Q: The target is the twitching motility protein PilT from Clostridia: MVKLISGKMGSGKTKRIIQLANEAMEKSAGHVVFIDDDKRHMYDLKHDLRFISMADYPVTSISEFLGFVCGVISNDYDIEHIFIDGLCKVMDCKVTQTPEFVSKLEEISKRYDISFIATISCDELPSELDGYLI

The starting nanobody, numbered sequentially, is: QVQLVESGGGLVQAGGSLRLSCAASGYTSSIDLYGWYRQAPGKERELVAGIDTSNGKTYYADSVKGRFTISRDNAKNTVYLQMNSLKPEDTAVYYCAALQARGSISRYWGQGTQVTVSS

This is the structural model for those sequences.
């Protein structure tokens, strides 16, 4: 499944996705991955959670980020959950471009049985994405 | 493996200053973040200050902002916590921590150094 947390910058999305990631670490038999654009949130994440800072990699487009995610999945067949904090920031894209990417995440989620949760900072979410909101 | 050794703790009067040092040795090139935590009796260990090894960004708990300064000497593999305007509520064991995320998040801890602030 794919789920989204949307809202304006500072609305508590990051605290919420960190809490969900830490809860997933307590409950999951498989691996949990957390993707963010900087390392600051490592202090708040549980031991043994897999953390990826996109600032460490030259990824600057939707297609590059999709390839990166597929690379992560291909290297670890035990992944159950992938959390993405700041979806537009890690992809360097506009919010209007996110529906196409979310459609691709749905395909990956079904194929590999992986749960995706991502945050999107925006004033107004594209209406195609309303069904993913939590 | 990373080893962390703290020093510089002690007894100080309120309003005074201390400088804590944390000497890091071992495989330190892979460390992403250093931090100072503290633990008062009966309380949870809490992050006080942090520093990112790649860009030098610093982070502070609200309770110490403006009074404490974290810094790093790359040549000596040493992290410092300058603590000014100390208050009795700053009394705690202070721990140096190193965090890395190659694969999974790992934390390494020092032995801790006692800071006691008398009123």
């Amino acid at each position: 499944m794919v789920k989204l947390i949307s809202g304006k910058m500072g609305s508590g999305k990051t605290k919420r996705i960190i809490q969900l990631a830490n809860e997933a670490m307590e409950k999951s038999a498989g691996h949990v991955v957390f993707i963010d654009d900087d390392k600051r949130h490592m202090y708040d994440l549980k031991h043994d959670l897999r953390f990826i800072s996109m600032a460490d990699y030259p990824v600057t487009s939707i297609s590059e980020f999709l390839g990166f995610v597929c690379g992560v999945i291909s290297n670890d067949y035990d992944i159950e959950h992938i959390f993405i904090d700041g979806l537009c920031k890690v992809m360097d894209c506009k919010v209007t471009q996110t529906p196409e990417f979310v459609s691709k995440l749905e395909e990956i989620s079904k194929r590999y049985d992986i749960s995706f949760i991502a945050t999107i900072s925006c004033d107004e979410l594209p209406s195609e994405l309303d069904g993913y909101l939590i | 493996q990373v080893q962390l050794v703290e020093s510089g703790g002690g007894l100080v009067q309120a309003g005074g200053s201390l400088r804590l040092s944390c000497a890091a040795s071992g495989y330190t090139s892979s460390i992403d973040l250093y931090g100072w935590y503290r633990q008062a009796p009966g309380k949870e260990r809490e992050l006080v200050a942090g520093i990112d090894t790649s860009n030098g960004k610093t982070y502070y708990a609200d309770s110490v902002k403006g009074r404490f300064t974290i810094s790093r000497d790359n040549a000596k593999n040493t992290v410092y916590l300058q603590m000014n305007s100390l208050k009795p509520e700053d009394t705690a064991v202070y721990y140096c921590a190193a965090l890395q995320a190659r694969g999974s998040i790992s934390r390494y801890w020092g032995q801790g150094t006692q800071v006691t602030v008398s009123s």

A: All structures and binding effects here are computed predictions, not experimental measurements.

Q: What does L33->F do in the binder's CDR1?

A: It ranks far worse than the start, which remains the baseline. The binder's L33 nestles against target K39, M42 and Y43, whereas the phenylalanine design has no reliable placement. A rigid ring may be too bulky there.

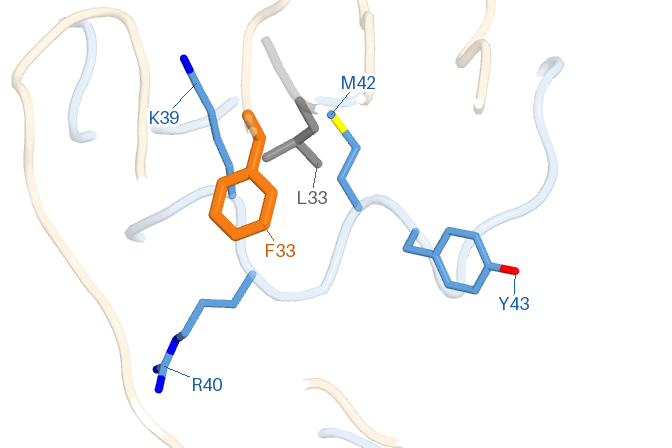
L33->F, with the old side chain gray, the new one orange, and target K39, R40, M42 and Y43 blue. Only one of the repeated predictions is pictured each time, with dashes for its possible hydrogen bonds; the text follows the consensus of the predictions, so the two can differ.

Q: How about S54->T + G103->L, in CDR2 and CDR3?

A: Predicted affinity hardly moves, so neither is kept. Serine and threonine both just graze target K39, and leucine, like glycine, only brushes target R50. Binder S104 loses its hydrogen bond to the target's D48 backbone, with no evident net cost.

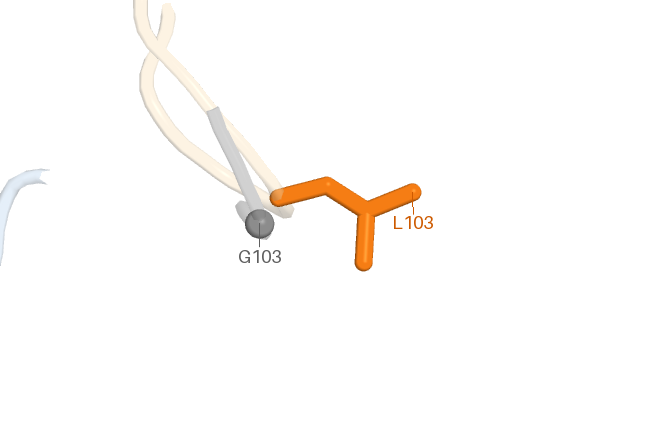
G103->L, with no target residue near enough to draw.

Q: And G35->R in CDR1?

A: That is predicted to diminish binding sharply and is dropped. Glycine lies at the edge of target Y43, and with arginine no convincing complex emerges. There is probably no room for a long, charged side chain.

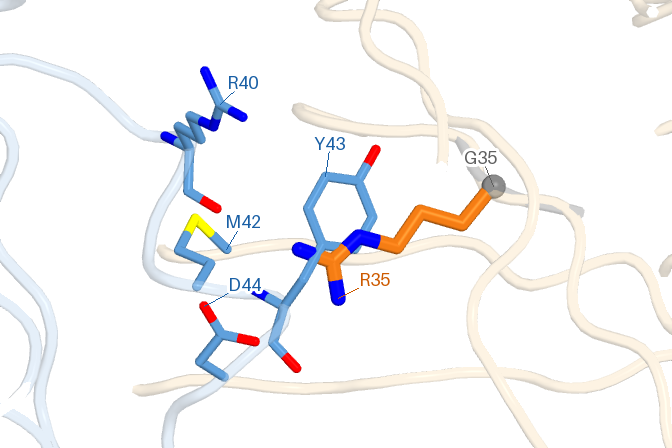
G35->R laid onto the earlier design's pose, beside target R40, M42, Y43 and D44.

Q: What happens with L33->W?

A: The design ranks far worse, and leucine stays. Its fit against target K39, M42 and Y43 gives way to an uncertain binding mode. As with phenylalanine, aromatic bulk is a plausible cause.

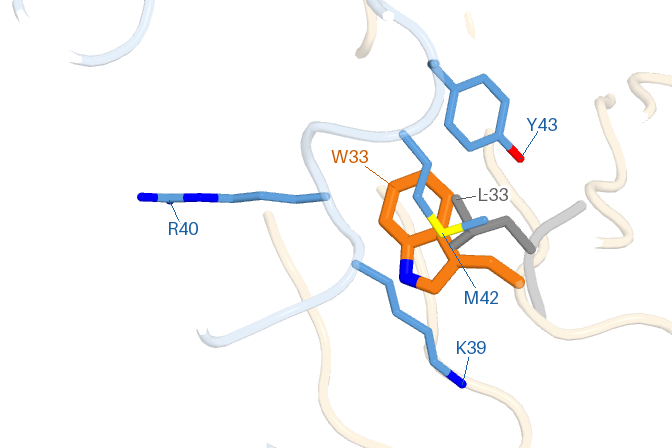
L33->W beside target K39, R40, M42 and Y43.

Q: What about R107->N in CDR3?

A: Predicted affinity rises, making this the baseline. Arginine hydrogen-bonds to the target backbone at M42, Y43 and L45, while asparagine merely skims target H47. However, binder G103 gains a backbone-to-backbone hydrogen bond with target F51. Perhaps the loop settles better without arginine's charge.

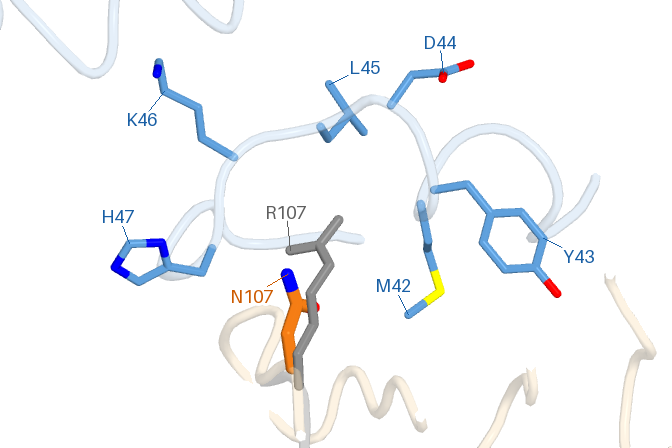
R107->N beside target M42 through H47.

Q: How does Y59->M in CDR2 fare?

A: It ranks about level, so tyrosine stays. Either side chain rests against target R40 and Y43. Binder L33, K57 and T58 gain contacts with target R40, but binder D32 loses touch with target M42, and G103 loses its bond to target F51. These shifts may cancel.

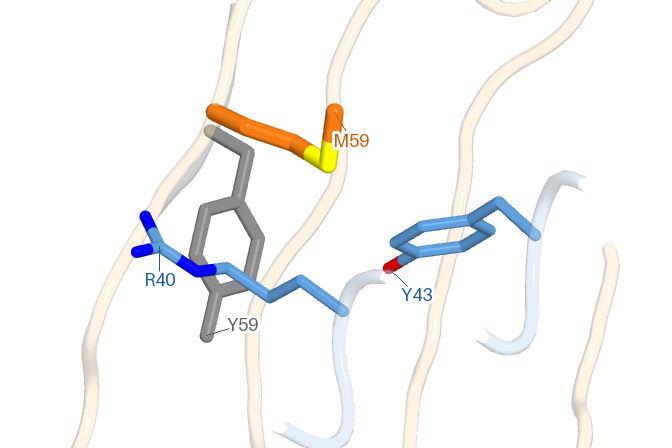
Y59->M beside target R40 and Y43.

Q: What comes of L33->Y + I105->V, in CDR1 and CDR3?

A: Predicted affinity falls steeply, and both are discarded. In the baseline, binder I105 lies against target M42, L45, H47, L49 and F51, a largely hydrophobic patch, while its backbone pairs with target D48 and L49. The variant cannot be placed reliably. Valine may underfill the patch, but the other aromatics at 33 suggest that tyrosine alone could explain the loss.

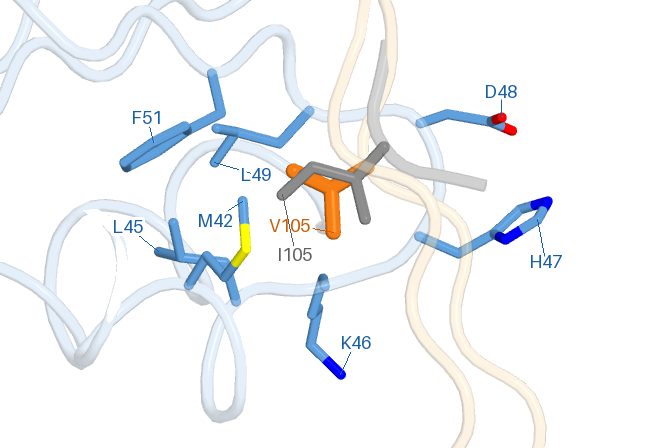
I105->V beside target M42, L45, H47, D48, L49 and F51.

Q: And L33->E + Y34->D in CDR1?

A: This ranks far worse, leaving the baseline unchanged. Binder L33 supplies nonpolar packing and the Y34 backbone hydrogen-bonds to target Y43, but the acidic pair yields no dependable arrangement. Burying charge could be costly, though the swaps' effects cannot be separated.

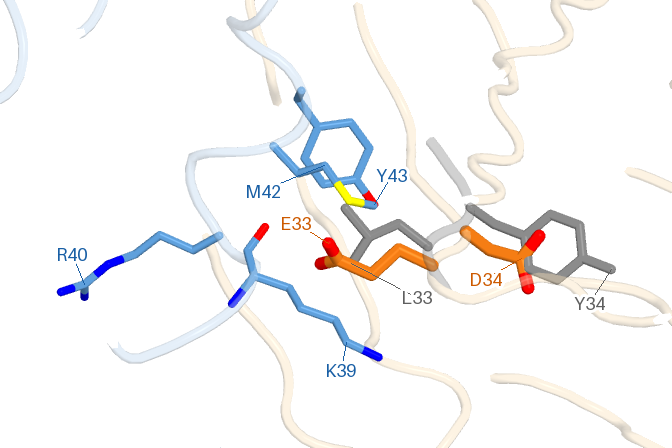
L33->E + Y34->D beside target K39, R40, M42 and Y43.

Q: What does A101->N do in CDR3?

A: It is predicted to boost binding and joins the baseline. Asparagine keeps alanine's contacts with target M42 and F51 and adds a hydrogen bond to the F51 backbone. Binder framework residue Y37 also gains one to the target's Y43 backbone. These bonds seem to outweigh the loss of binder D32's packing and of G103's bond to target F51.

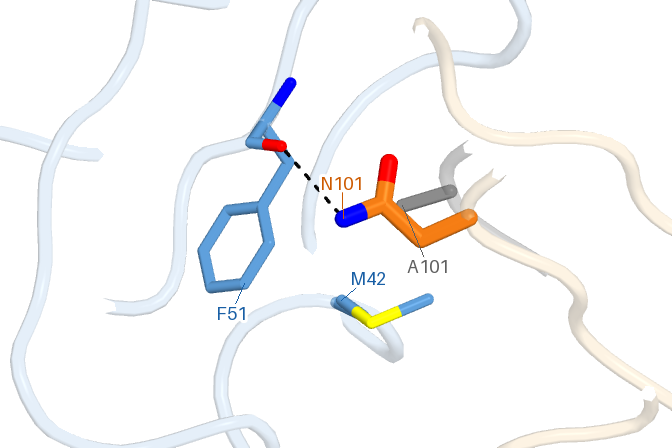
A101->N beside target M42 and F51.

Q: How about D32->K in CDR1?

A: Predicted affinity falls, so aspartate stays. Its salt bridge with target K39 is exchanged for lysine's contact with target M42. Binder S54 gains a hydrogen bond to K39, while binder N101 stops packing against target F51. Putting a positive charge in place of K39's acidic partner is the likely problem.

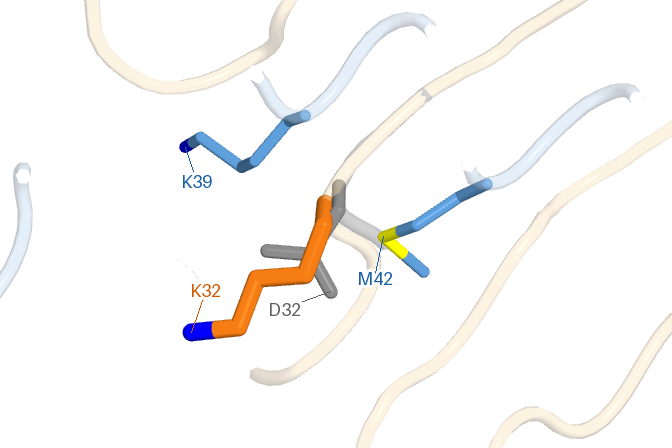
D32->K beside target K39 and M42.

Q: What about N101->V + S104->E, both in CDR3?

A: The pair ranks worse and is set aside. Valine still touches target M42 and F51 but cannot make asparagine's hydrogen bond. Glutamate extends serine's contact with target D48 to L49 and R50, yet brings a negative charge close to the acidic D48. Either could hurt, despite gains elsewhere such as binder G103's restored bond to target F51.

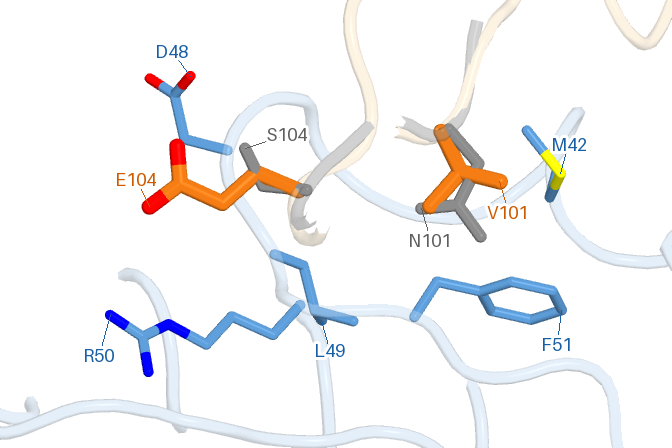
N101->V + S104->E beside target M42, D48, L49, R50 and F51.

Q: And S106->T in the same loop?

A: Predicted binding is essentially unchanged, and serine stays. It only grazes target H47, and threonine makes no lasting contact, so this side chain appears peripheral.

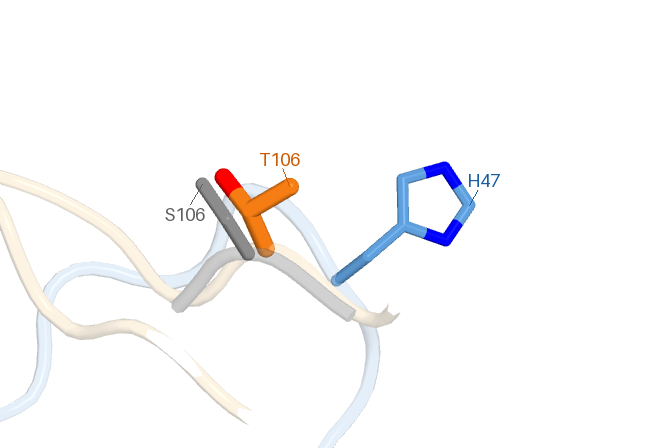
S106->T beside target H47.

Q: What happens with S104->G + N107->Y?

A: The design ranks better and becomes the baseline. Tyrosine leans against target H47 and hydrogen-bonds to the backbone of M42, Y43 and L45, recovering arginine's bonds without its charge. Glycine gives up most of serine's contact with target D48 but may let the loop adjust. Binder K57 also gains a salt bridge with target D38, and the G103 backbone bonds to target R50. Neither swap can be credited alone.

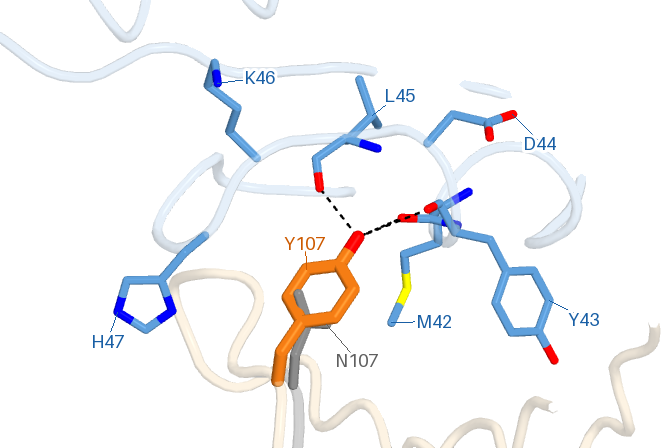
N107->Y beside target M42 through H47.

Q: How does D52->W in CDR2 fare?

A: It is predicted to diminish binding greatly and is not kept. Tryptophan presses against target K39, R40 and Y43 but forfeits aspartate's salt bridge with K39. Binder Y37 and Y59 also lose their hold on target Y43, suggesting that the large ring disrupts the fit around it.

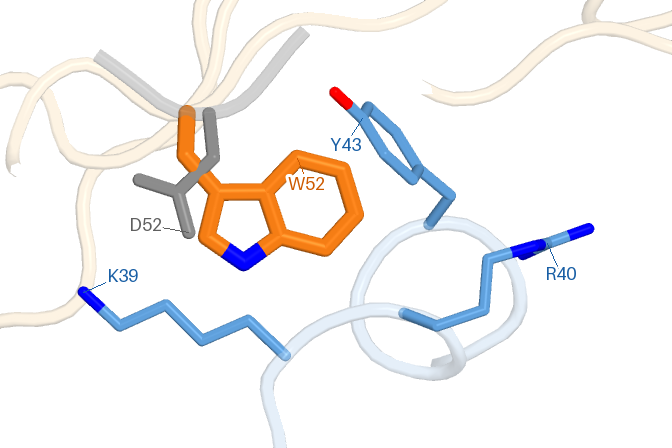
D52->W beside target K39, R40 and Y43.

Q: What about G104->Q + Y107->H?

A: Predicted affinity falls, so the baseline stands. Glutamine contacts target D48 and bonds to its backbone. Histidine still engages target L45 and H47 but lacks tyrosine's bonds to M42 and Y43, perhaps because it is shorter. Binder L33, K57 and G103 also lose contacts with target K39, D38 and R50, respectively. Each swap's share is unclear.

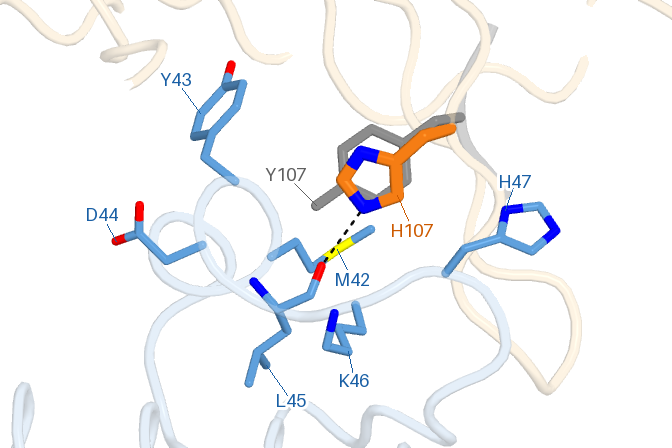
Y107->H beside target M42 through H47.

Q: Which design is best overall?

A: The one carrying A101->N + S104->G + R107->Y, which ranks far better than the start and has a confidently predicted interface: QVQLVESGGGLVQAGGSLRLSCAASGYTSSIDLYGWYRQAPGKERELVAGIDTSNGKTYYADSVKGRFTISRDNAKNTVYLQMNSLKPEDTAVYYCAALQNRGGISYYWGQGTQVTVSS

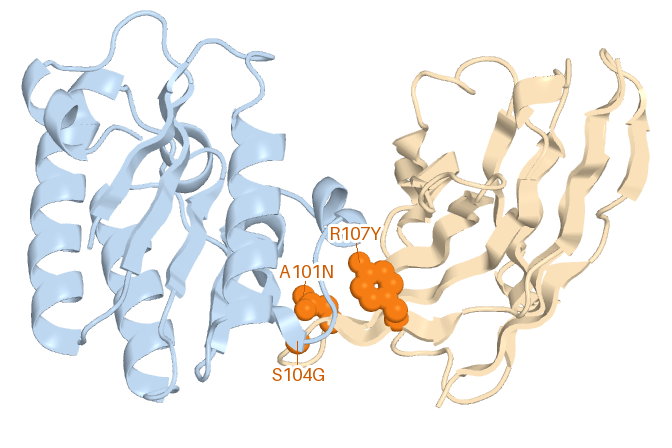
The final complex, with the target pale blue, the binder pale orange and side chains that differ from the start as orange spheres.

Q: What does this target want from a binder?

A: The predictions favor snug packing around target M42 and Y43, supplied by binder L33, Y37, L47, Y59 and L99, with I105 covering target M42, L45 and F51. Leucine is preferred at 33, while methionine serves about as well as tyrosine at 59. They also favor complementary charges, with binder D32 and D52 facing target K39, and K57 facing target D38.

In CDR3, they favor neutral side chains that hydrogen-bond to the target's backbone: asparagine at 101 and tyrosine at 107, the latter seen only alongside glycine at 104. The swaps at binder positions 54, 103 and 106 make little difference.

The predictions argue against aromatics at binder position 33, an acidic pair at 33 and 34, arginine at 35, lysine at 32 and tryptophan at 52. More tentatively, they discourage an acid at 104, next to target D48.